Our target was PilH, a response regulator of the twitching motility two-component system, from an unclassified Massilia. The site was a patch of loops and neighboring helices, including the end of the chain, where nonpolar side chains lay among acidic ones.

The target sequence was: MASQKILVVDDSASQRMLVAALLTQEGHQVIMACDGEEAVRLSKSELPDLIIMDIVMPGLNGFQATRAITSDEATWHIPVILLTSKDMDSDRVWALRQGATAFMNKPLNHSALLELVNTLA

The starting minibinder, 65 residues long, was: SEAKRRIMEQFAEGSSDAAQRMARERGLTVEEFLKKHSTKRMLAKRRRYLLRHLKRRGLLPEDAQ

Structure prediction before any mutation:
């Protein structure tokens, strides 16, 4: 199982830290962003292997940040996993249109997230 | 496994759509775009799935690397 550099994006510090702790326990290097603008900036400067990003954030939301990342020549190659509290499968199509690799509902199933991360490694 | 294959196929589809979109915006074919914007930073497994997807769609020649 390959160690990855993973960018975790969430405006909730507790949610961000929960995901970061889970991934660090699995041997990954985690970098964190608290909003979509920071996520876009760090994706370029840090070039993570994978991005896990909450959709609902003030300012630049997760859909908008994903579109920015997947439309940039420097970062389009980076898979994005979007997290949502919404119960609707219809958002999966919209997430894929923005260029996301995967879409997961909250509350987060930890084993399902780790399976995605490991598969993409 | 089938679940793992589906995840990688989803990655390839999303990456293919992104590359196609960016190529179109720049007046390039997908092949031209990929020559200018190397996938060398992409992990090997991810790259294999993307290239296979593009070849299957007729967007890259079968011998593209």
């Amino acid at each position: 199982m390959a160690s990855q550099k993973i960018l975790v994006v969430d405006d909730s510090a507790s949610q961000r830290m929960l995901v970061a702790a889970l991934l660090t326990q699995e041997g990954h290097q985690v970098i964190m962003a608290c909003d979509g603008e920071e996520a876009v900036r760090l994706s370029k400067s840090e070039l993570p292997d994978l991005i896990i990003m909450d959709i609902v954030m003030p300012g630049l939301n997760g859909f908008q940040a994903t579109r920015a990342i997947t439309s940039d020549e420097a970062t389009w190659h980076i898979p994005v996993i979007l997290l949502t509290s919404k119960d609707m499968d219809s958002d999966r199509v919209w997430a894929l249109r923005q260029g996301a690799t995967a879409f997961m509902n909250k509350p987060l199933n930890h084993s399902a997230l780790l399976e995605l991360v490991n598969t993409l490694a | 496994s089938e679940a793992k294959r589906r995840i990688m196929e989803q990655f390839a589809e999303g990456s293919s759509d992104a590359a196609q979109r960016m190529a179109r915006e720049r007046g390039l074919t997908v092949e031209e775009f990929l020559k200018k914007h190397s996938t060398k930073r992409m992990l090997a497994k991810r790259r294999r799935y993307l290239l296979r997807h593009l070849k299957r769609r007729g967007l890259l020649p079968e011998d593209a690397q």

All structures and binding effects here came from computation, not measurement.

The binder's first helix ran across the site, with Ile7 and Met8 against the target's last helix and Phe11 against target Pro79. Several binder residues, among them Ala19, Met22, Phe33, Leu34 and Leu50, surrounded target Trp76, while Arg46 reached in from the third helix. A script chose the mutations, and each candidate was compared with the best design so far, which I'll call the baseline.

The first candidate was Ala18Trp, in the first helix, where alanine only grazed target Thr70 and Trp76. For binding to the target, the prediction was a large regression from the baseline. The tryptophan hydrogen-bonded to Thr70 and lay against Trp76 and Gly99, but binder Met8, Phe11 and Ala19 lost contact with target Leu120, Pro79 and Trp76, respectively. Making room for the ring probably displaced the helix.

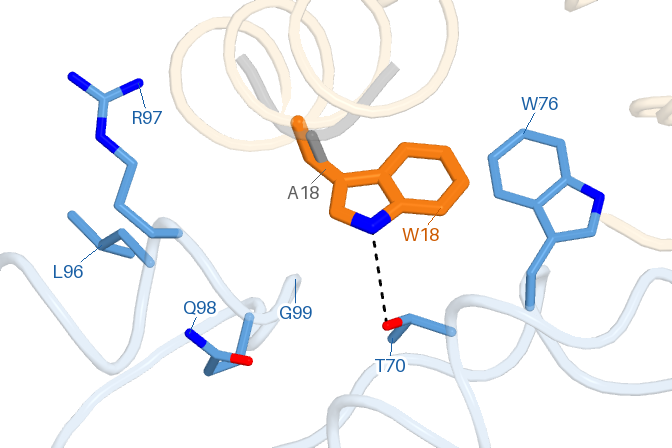
Ala18Trp near target Thr70, Trp76 and Gly99, with the old binder laid onto the new pose, the old side chain gray, the new one orange and target residues blue. Dashes in these pictures mark polar contacts in a single prediction; the text goes by what most predictions agree on, which may be fewer bonds.

Next came Lys4Arg, early in the first helix, where lysine rested on target Thr119. The thing to know about this mutation is that it left the predicted interaction about the same. Arginine kept that contact and added a salt bridge to target Glu115. A charge pair at the edge of an interface may gain little, since water competes for both partners.

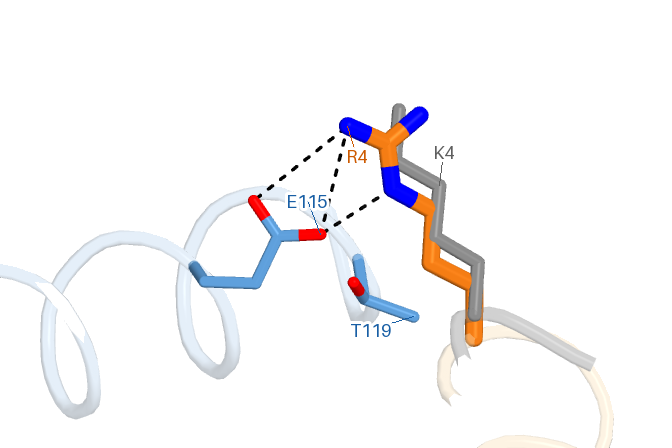
Lys4Arg beside target Glu115 and Thr119.

Arg46Asp changed the third-helix arginine that hydrogen-bonded to target Gln4 and the backbone of Asp49 and Leu120, while leaning on Pro79. With this mutation, the complex was expected to be far less stable. Aspartate merely brushed Leu120. It was presumably too short, and its charged side chain could not donate hydrogen bonds to backbone carbonyls.

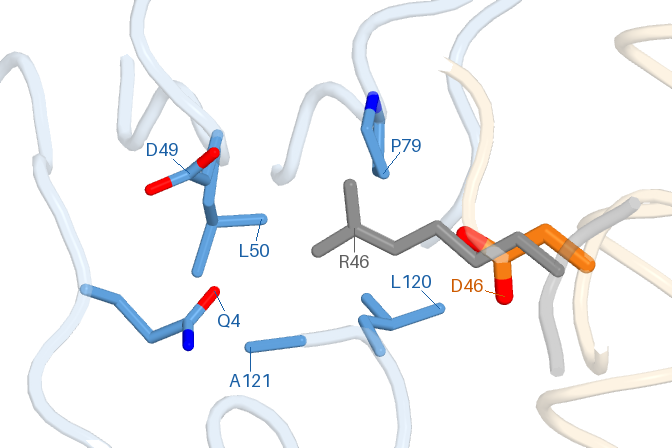
Arg46Asp among target Gln4, Asp49, Pro79 and Leu120.

Ala18Leu + Arg26Tyr altered two first-helix residues, the alanine near target Thr70 and Trp76 and an arginine salt-bridged to target Glu73. The pair seemed highly unfavorable to predicted binding. No reliable bound arrangement emerged, so there were no new contacts to interpret. Crowding, the loss of the charge pair, or both could have been responsible.

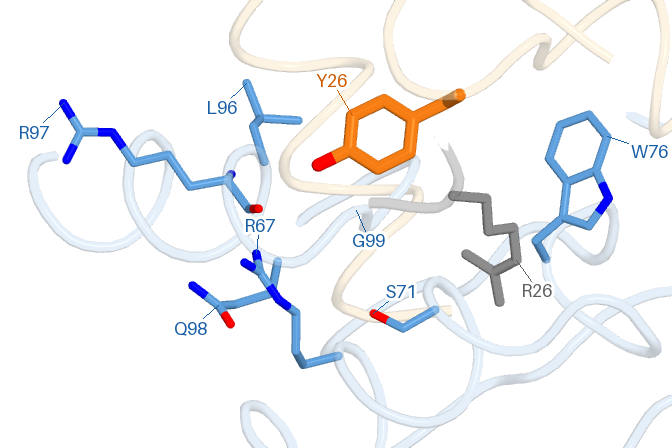
Arg26Tyr, with the variant laid onto the earlier pose and target Arg67, Ser71 and Trp76 drawn.

Arg26Gln + Arg46Gly replaced both the partner of target Glu73 and the arginine bonded to target Gln4, Asp49 and Leu120. In computed binding, this was a large step back. Glutamine still hydrogen-bonded to Glu73, but glycine made no lasting contact, and binder Arg21 and Lys45 each lost a bond to the target backbone. Losing Arg46 probably mattered, although the pair did not isolate it.

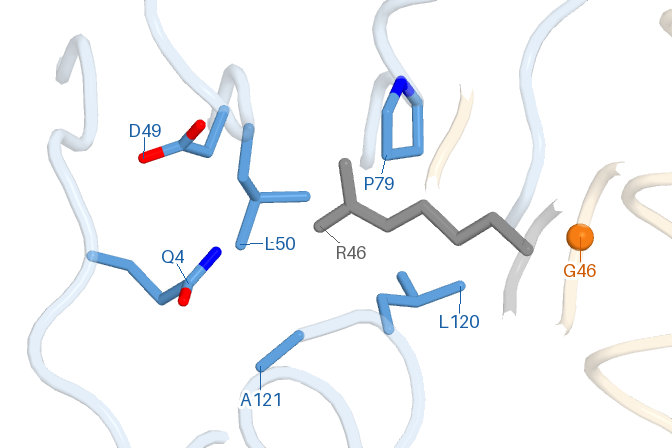
Arg46Gly with target Gln4, Asp49, Pro79 and Leu120.

Phe11Tyr added a hydroxyl to the first-helix ring that sat against target Pro79 and Thr101. The point here is that it strengthened the predicted interaction, and it became part of the baseline. Tyrosine kept both contacts, touched target His77 and Leu120, and hydrogen-bonded to the His77 backbone. It apparently supplied a polar anchor while preserving the ring's fit.

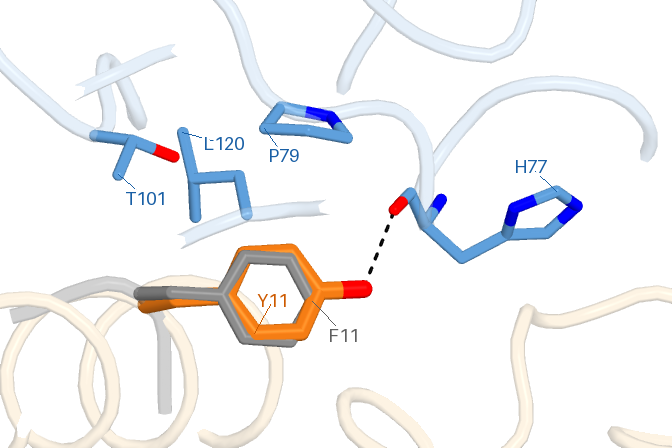
Phe11Tyr among target His77, Pro79, Thr101 and Leu120.

On that baseline, Lys4Arg again replaced the lysine touching target Thr119. Once the binder acquired it, the modelled complex was about as stable as before. The salt bridge to target Glu115 reappeared, again seemingly worth little, and lysine stayed.

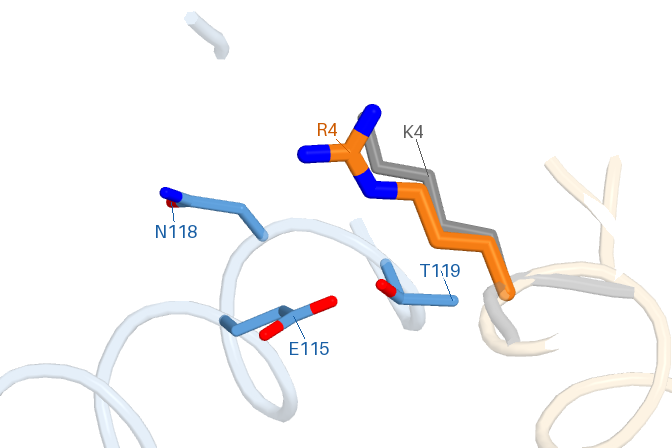
Lys4Arg near target Glu115, Asn118 and Thr119.

Arg46Phe put an aromatic ring in place of the arginine that lay on target Pro79 and bonded to Gln4, Asp49 and Leu120. This appeared unfavorable to computed binding. Phenylalanine settled against Pro79 and Leu120 without the hydrogen bonds, and binder Met8 came away from target Thr119 and Leu120. Nonpolar bulk was apparently no substitute for the polar network.

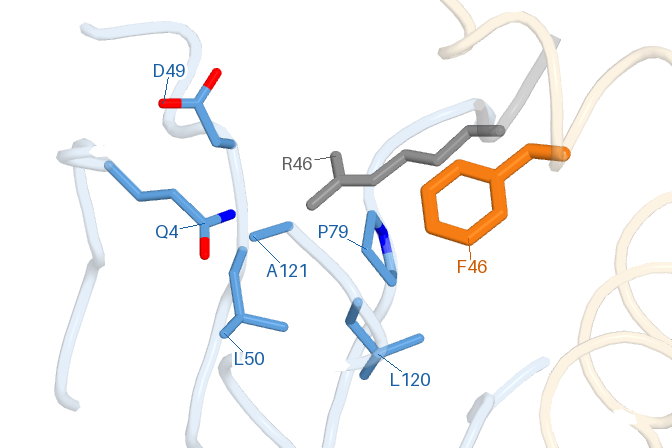
Arg46Phe beside target Gln4, Asp49, Pro79 and Leu120.

Lys4Arg + Met22Leu changed the lysine on target Thr119 and a first-helix methionine nestled against target Ser71, Asp72 and Trp76. The prediction was a severe regression, and the binder could not be placed with confidence. Because Lys4Arg alone had made little difference, suspicion fell on leucine, whose particular shape may have suited this spot poorly.

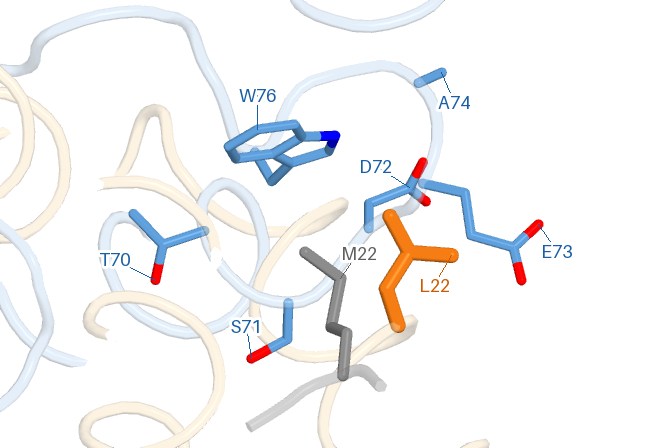
Met22Leu, with the variant laid onto the earlier pose, near target Ser71, Asp72 and Trp76.

Gly14Val + Leu43Lys replaced a first-helix glycine that had no consistent target contact and a loop leucine touching target Ala121. What matters is that the pair strengthened the modelled interaction, and both joined Tyr11 in the baseline. Valine covered target Gly99 and Ala100, while lysine kept the Ala121 contact and formed a salt bridge with target Asp49. Binder Ser15 and Lys45 gave up contacts with target Trp76 and Ala121, respectively. Filling a gap and matching a charge were both plausible benefits, but neither was tested alone.

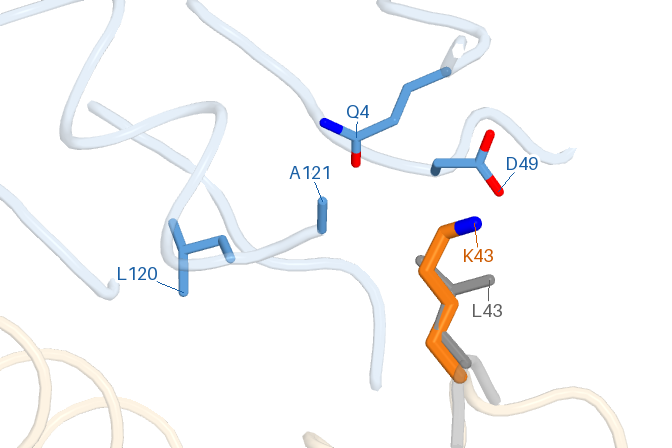
Leu43Lys with target Gln4, Asp49, Leu120 and Ala121.

Met42Phe changed a loop methionine that now rested on target His77. With phenylalanine there, the complex was predicted to be about equally stable, so the baseline stood. The ring touched target Trp76 as well as His77, and binder Arg41 gained a salt bridge to target Asp49, while binder Lys43 left Ala121. The contacts did not explain why these gains brought no benefit.

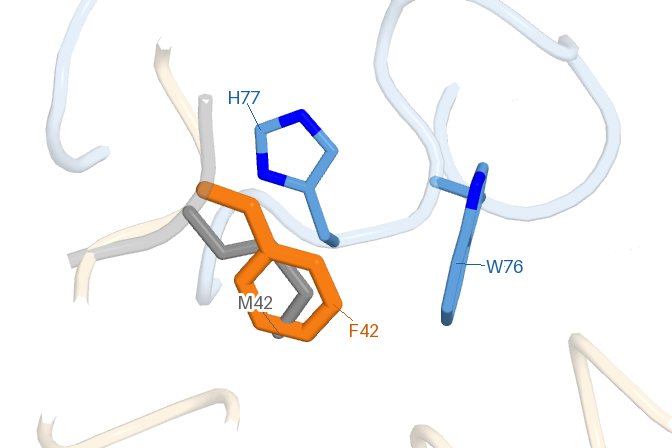
Met42Phe beside target Trp76 and His77.

Val14Arg + Arg21Tyr replaced the valine on target Gly99 and Ala100 and a first-helix arginine that bonded to target Ser71 and the Thr70 backbone, close to the like charge of target Arg67. The combination seemed unfavorable to predicted binding. Arg14 traded valine's packing for a bond to the backbone of target Leu96, and Tyr21 scarcely reached Ser71. Any relief from repulsion was probably outweighed by the lost contacts.

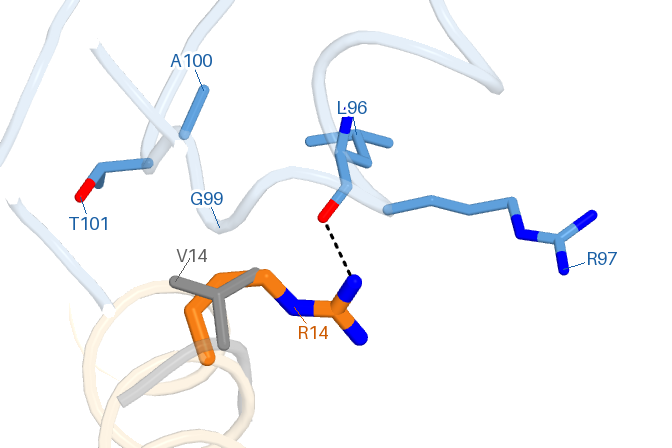
Val14Arg near target Leu96, Gly99 and Ala100.

Met8Lys + Ala19Asp altered the first helix where methionine met target Thr119 and Leu120 and alanine met target Trp76. Computed binding fell far below the baseline, with no dependable bound structure. Burying a charge against nonpolar surface is costly, which could have applied at either position.

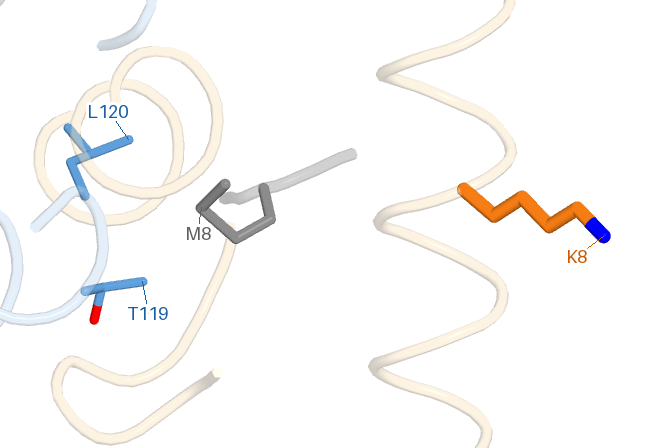
Met8Lys, with the variant laid onto the earlier pose, beside target Thr119 and Leu120.

His37Tyr exchanged a loop histidine lying against target Glu73. The thing to note is that it left the predicted interaction essentially alone, and it was not kept. Tyrosine held the contact and added a hydrogen bond to Glu73, perhaps only replacing one that water could provide.

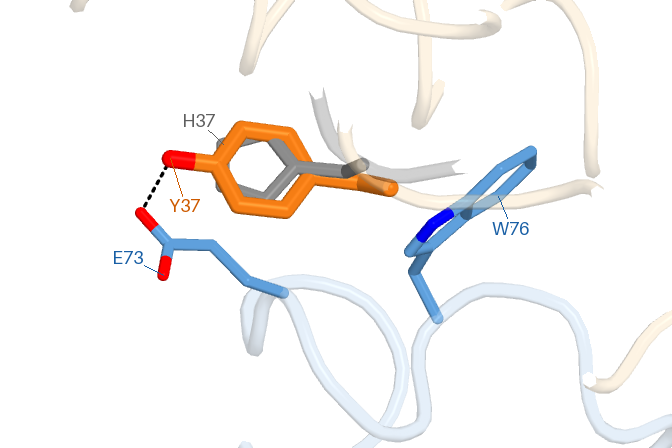
His37Tyr with target Glu73 and Trp76.

Lys43Glu + Arg46Val changed the lysine paired with target Asp49 and the arginine bonded to that residue's backbone, to Gln4 and to Leu120. Given both mutations, the complex was expected to be much less stable. Neither new residue held a lasting contact. Glutamate was probably repelled by Asp49, while valine lacked arginine's reach and its side-chain hydrogen-bond donors.

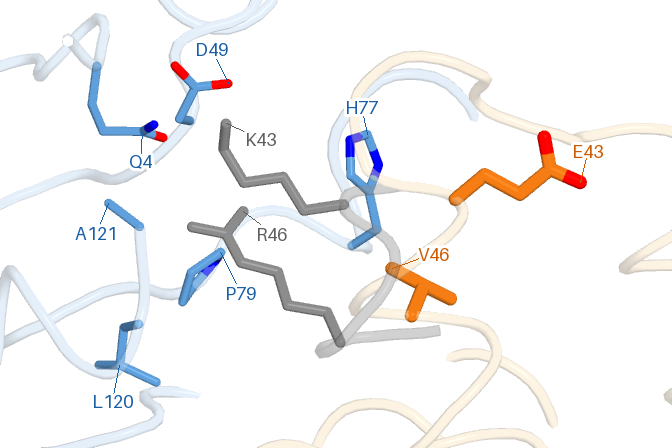
Lys43Glu + Arg46Val near target Gln4, Asp49, Leu120 and Ala121.

Lys4Arg + Met22Ile revisited the lysine on target Thr119 and the methionine against target Ser71, Asp72 and Trp76. This pair seemed inconsequential for predicted binding and was not carried forward. Arginine again found target Glu115, and isoleucine retained Ser71 and Trp76, though not Asp72. So a branched side chain could be tolerated here. The contacts did not reveal why the leucine version, made on an earlier baseline, had fared so differently.

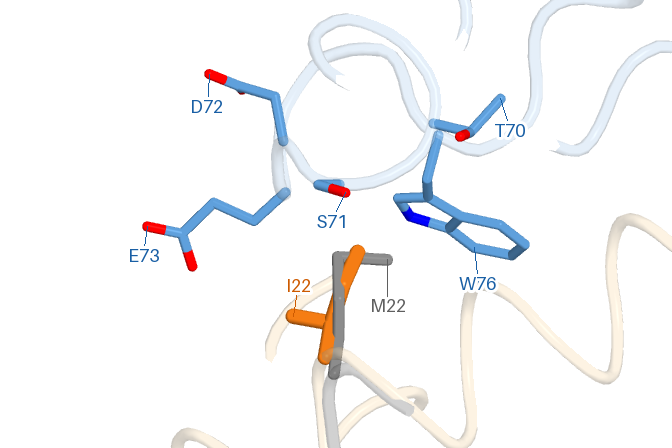
Met22Ile among target Ser71, Asp72 and Trp76.

Phe33Gly + Arg46Ser removed a second-helix ring from target Trp76 and shortened the residue bonded to target Gln4, Asp49 and Leu120. Against the baseline, the prediction was a regression. Glycine made no steady contact and serine only skimmed Leu120. New contacts from binder Ala18, Ser38 and Arg41 around target Trp76 and His77 may have partly offset those losses.

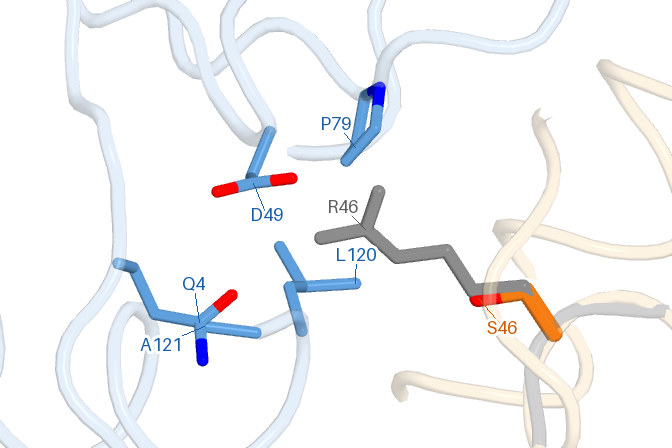
Arg46Ser with target Gln4, Asp49, Pro79 and Leu120.

Val14Leu + Ala18Leu enlarged two residues a helical turn apart, the valine on target Gly99 and Ala100 and the alanine just reaching target Thr70. What to know here is that the pair weakened the modelled interaction. Leu14 lay on target Leu96 and Thr101 instead, and Leu18 pressed on Thr70, while binder Arg21 lost its bond to that residue's backbone. As with the earlier enlargements at position 18, crowding was a plausible cause.

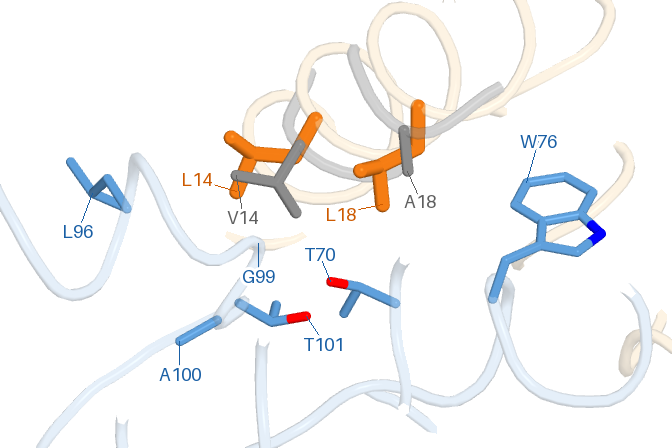
Val14Leu + Ala18Leu near target Thr70, Leu96, Gly99, Ala100 and Thr101.

The best design overall therefore carried Phe11Tyr + Gly14Val + Leu43Lys. It was predicted to bind far better than the starting design, and its interface was modelled with confidence.

Its sequence was: SEAKRRIMEQYAEVSSDAAQRMARERGLTVEEFLKKHSTKRMKAKRRRYLLRHLKRRGLLPEDAQ

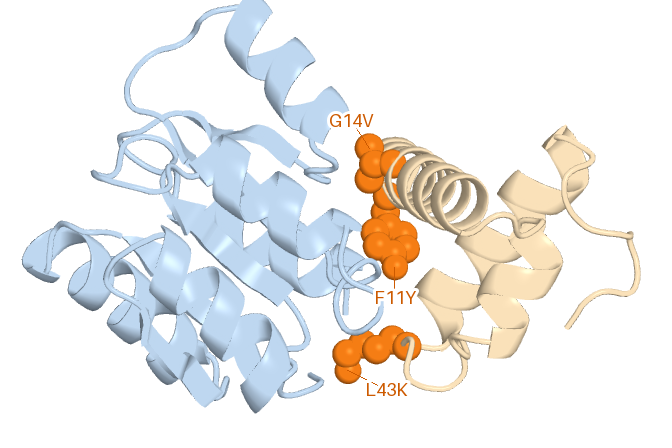
The whole final complex, with the target pale blue, the binder pale orange and the side chains from Phe11Tyr + Gly14Val + Leu43Lys as orange spheres.

So what did this target want from a binder? The predictions favored side chains that combined packing with hydrogen bonds to the target's backbone: tyrosine at binder position 11, reaching target His77, and arginine at 46, reaching target Asp49 and Leu120. Every candidate that replaced Arg46 did worse. They also favored, as a pair, a compact valine at 14 over target Gly99 and Ala100 and a positive lysine at 43 beside target Asp49.

Around these, the favored design kept nonpolar Ile7 and Met8 on the target's last helix, and Ala19, Met22, Phe33, Leu34 and Leu50 around target Trp76. Binder Arg21 and Arg26 supplied polar contacts to target Thr70, Ser71 and Glu73. These binder positions were changed only in pairs or not at all, so their individual needs remained less certain.

The predictions argued against bulk at binder position 18 and, from paired mutations, against leucine at 22, charges at 8 and 19, and an acid at 43. Extra contacts from positions 4, 37 and 42 made little difference. What the predictions favored was adding contacts that fitted while the main anchors stayed in place.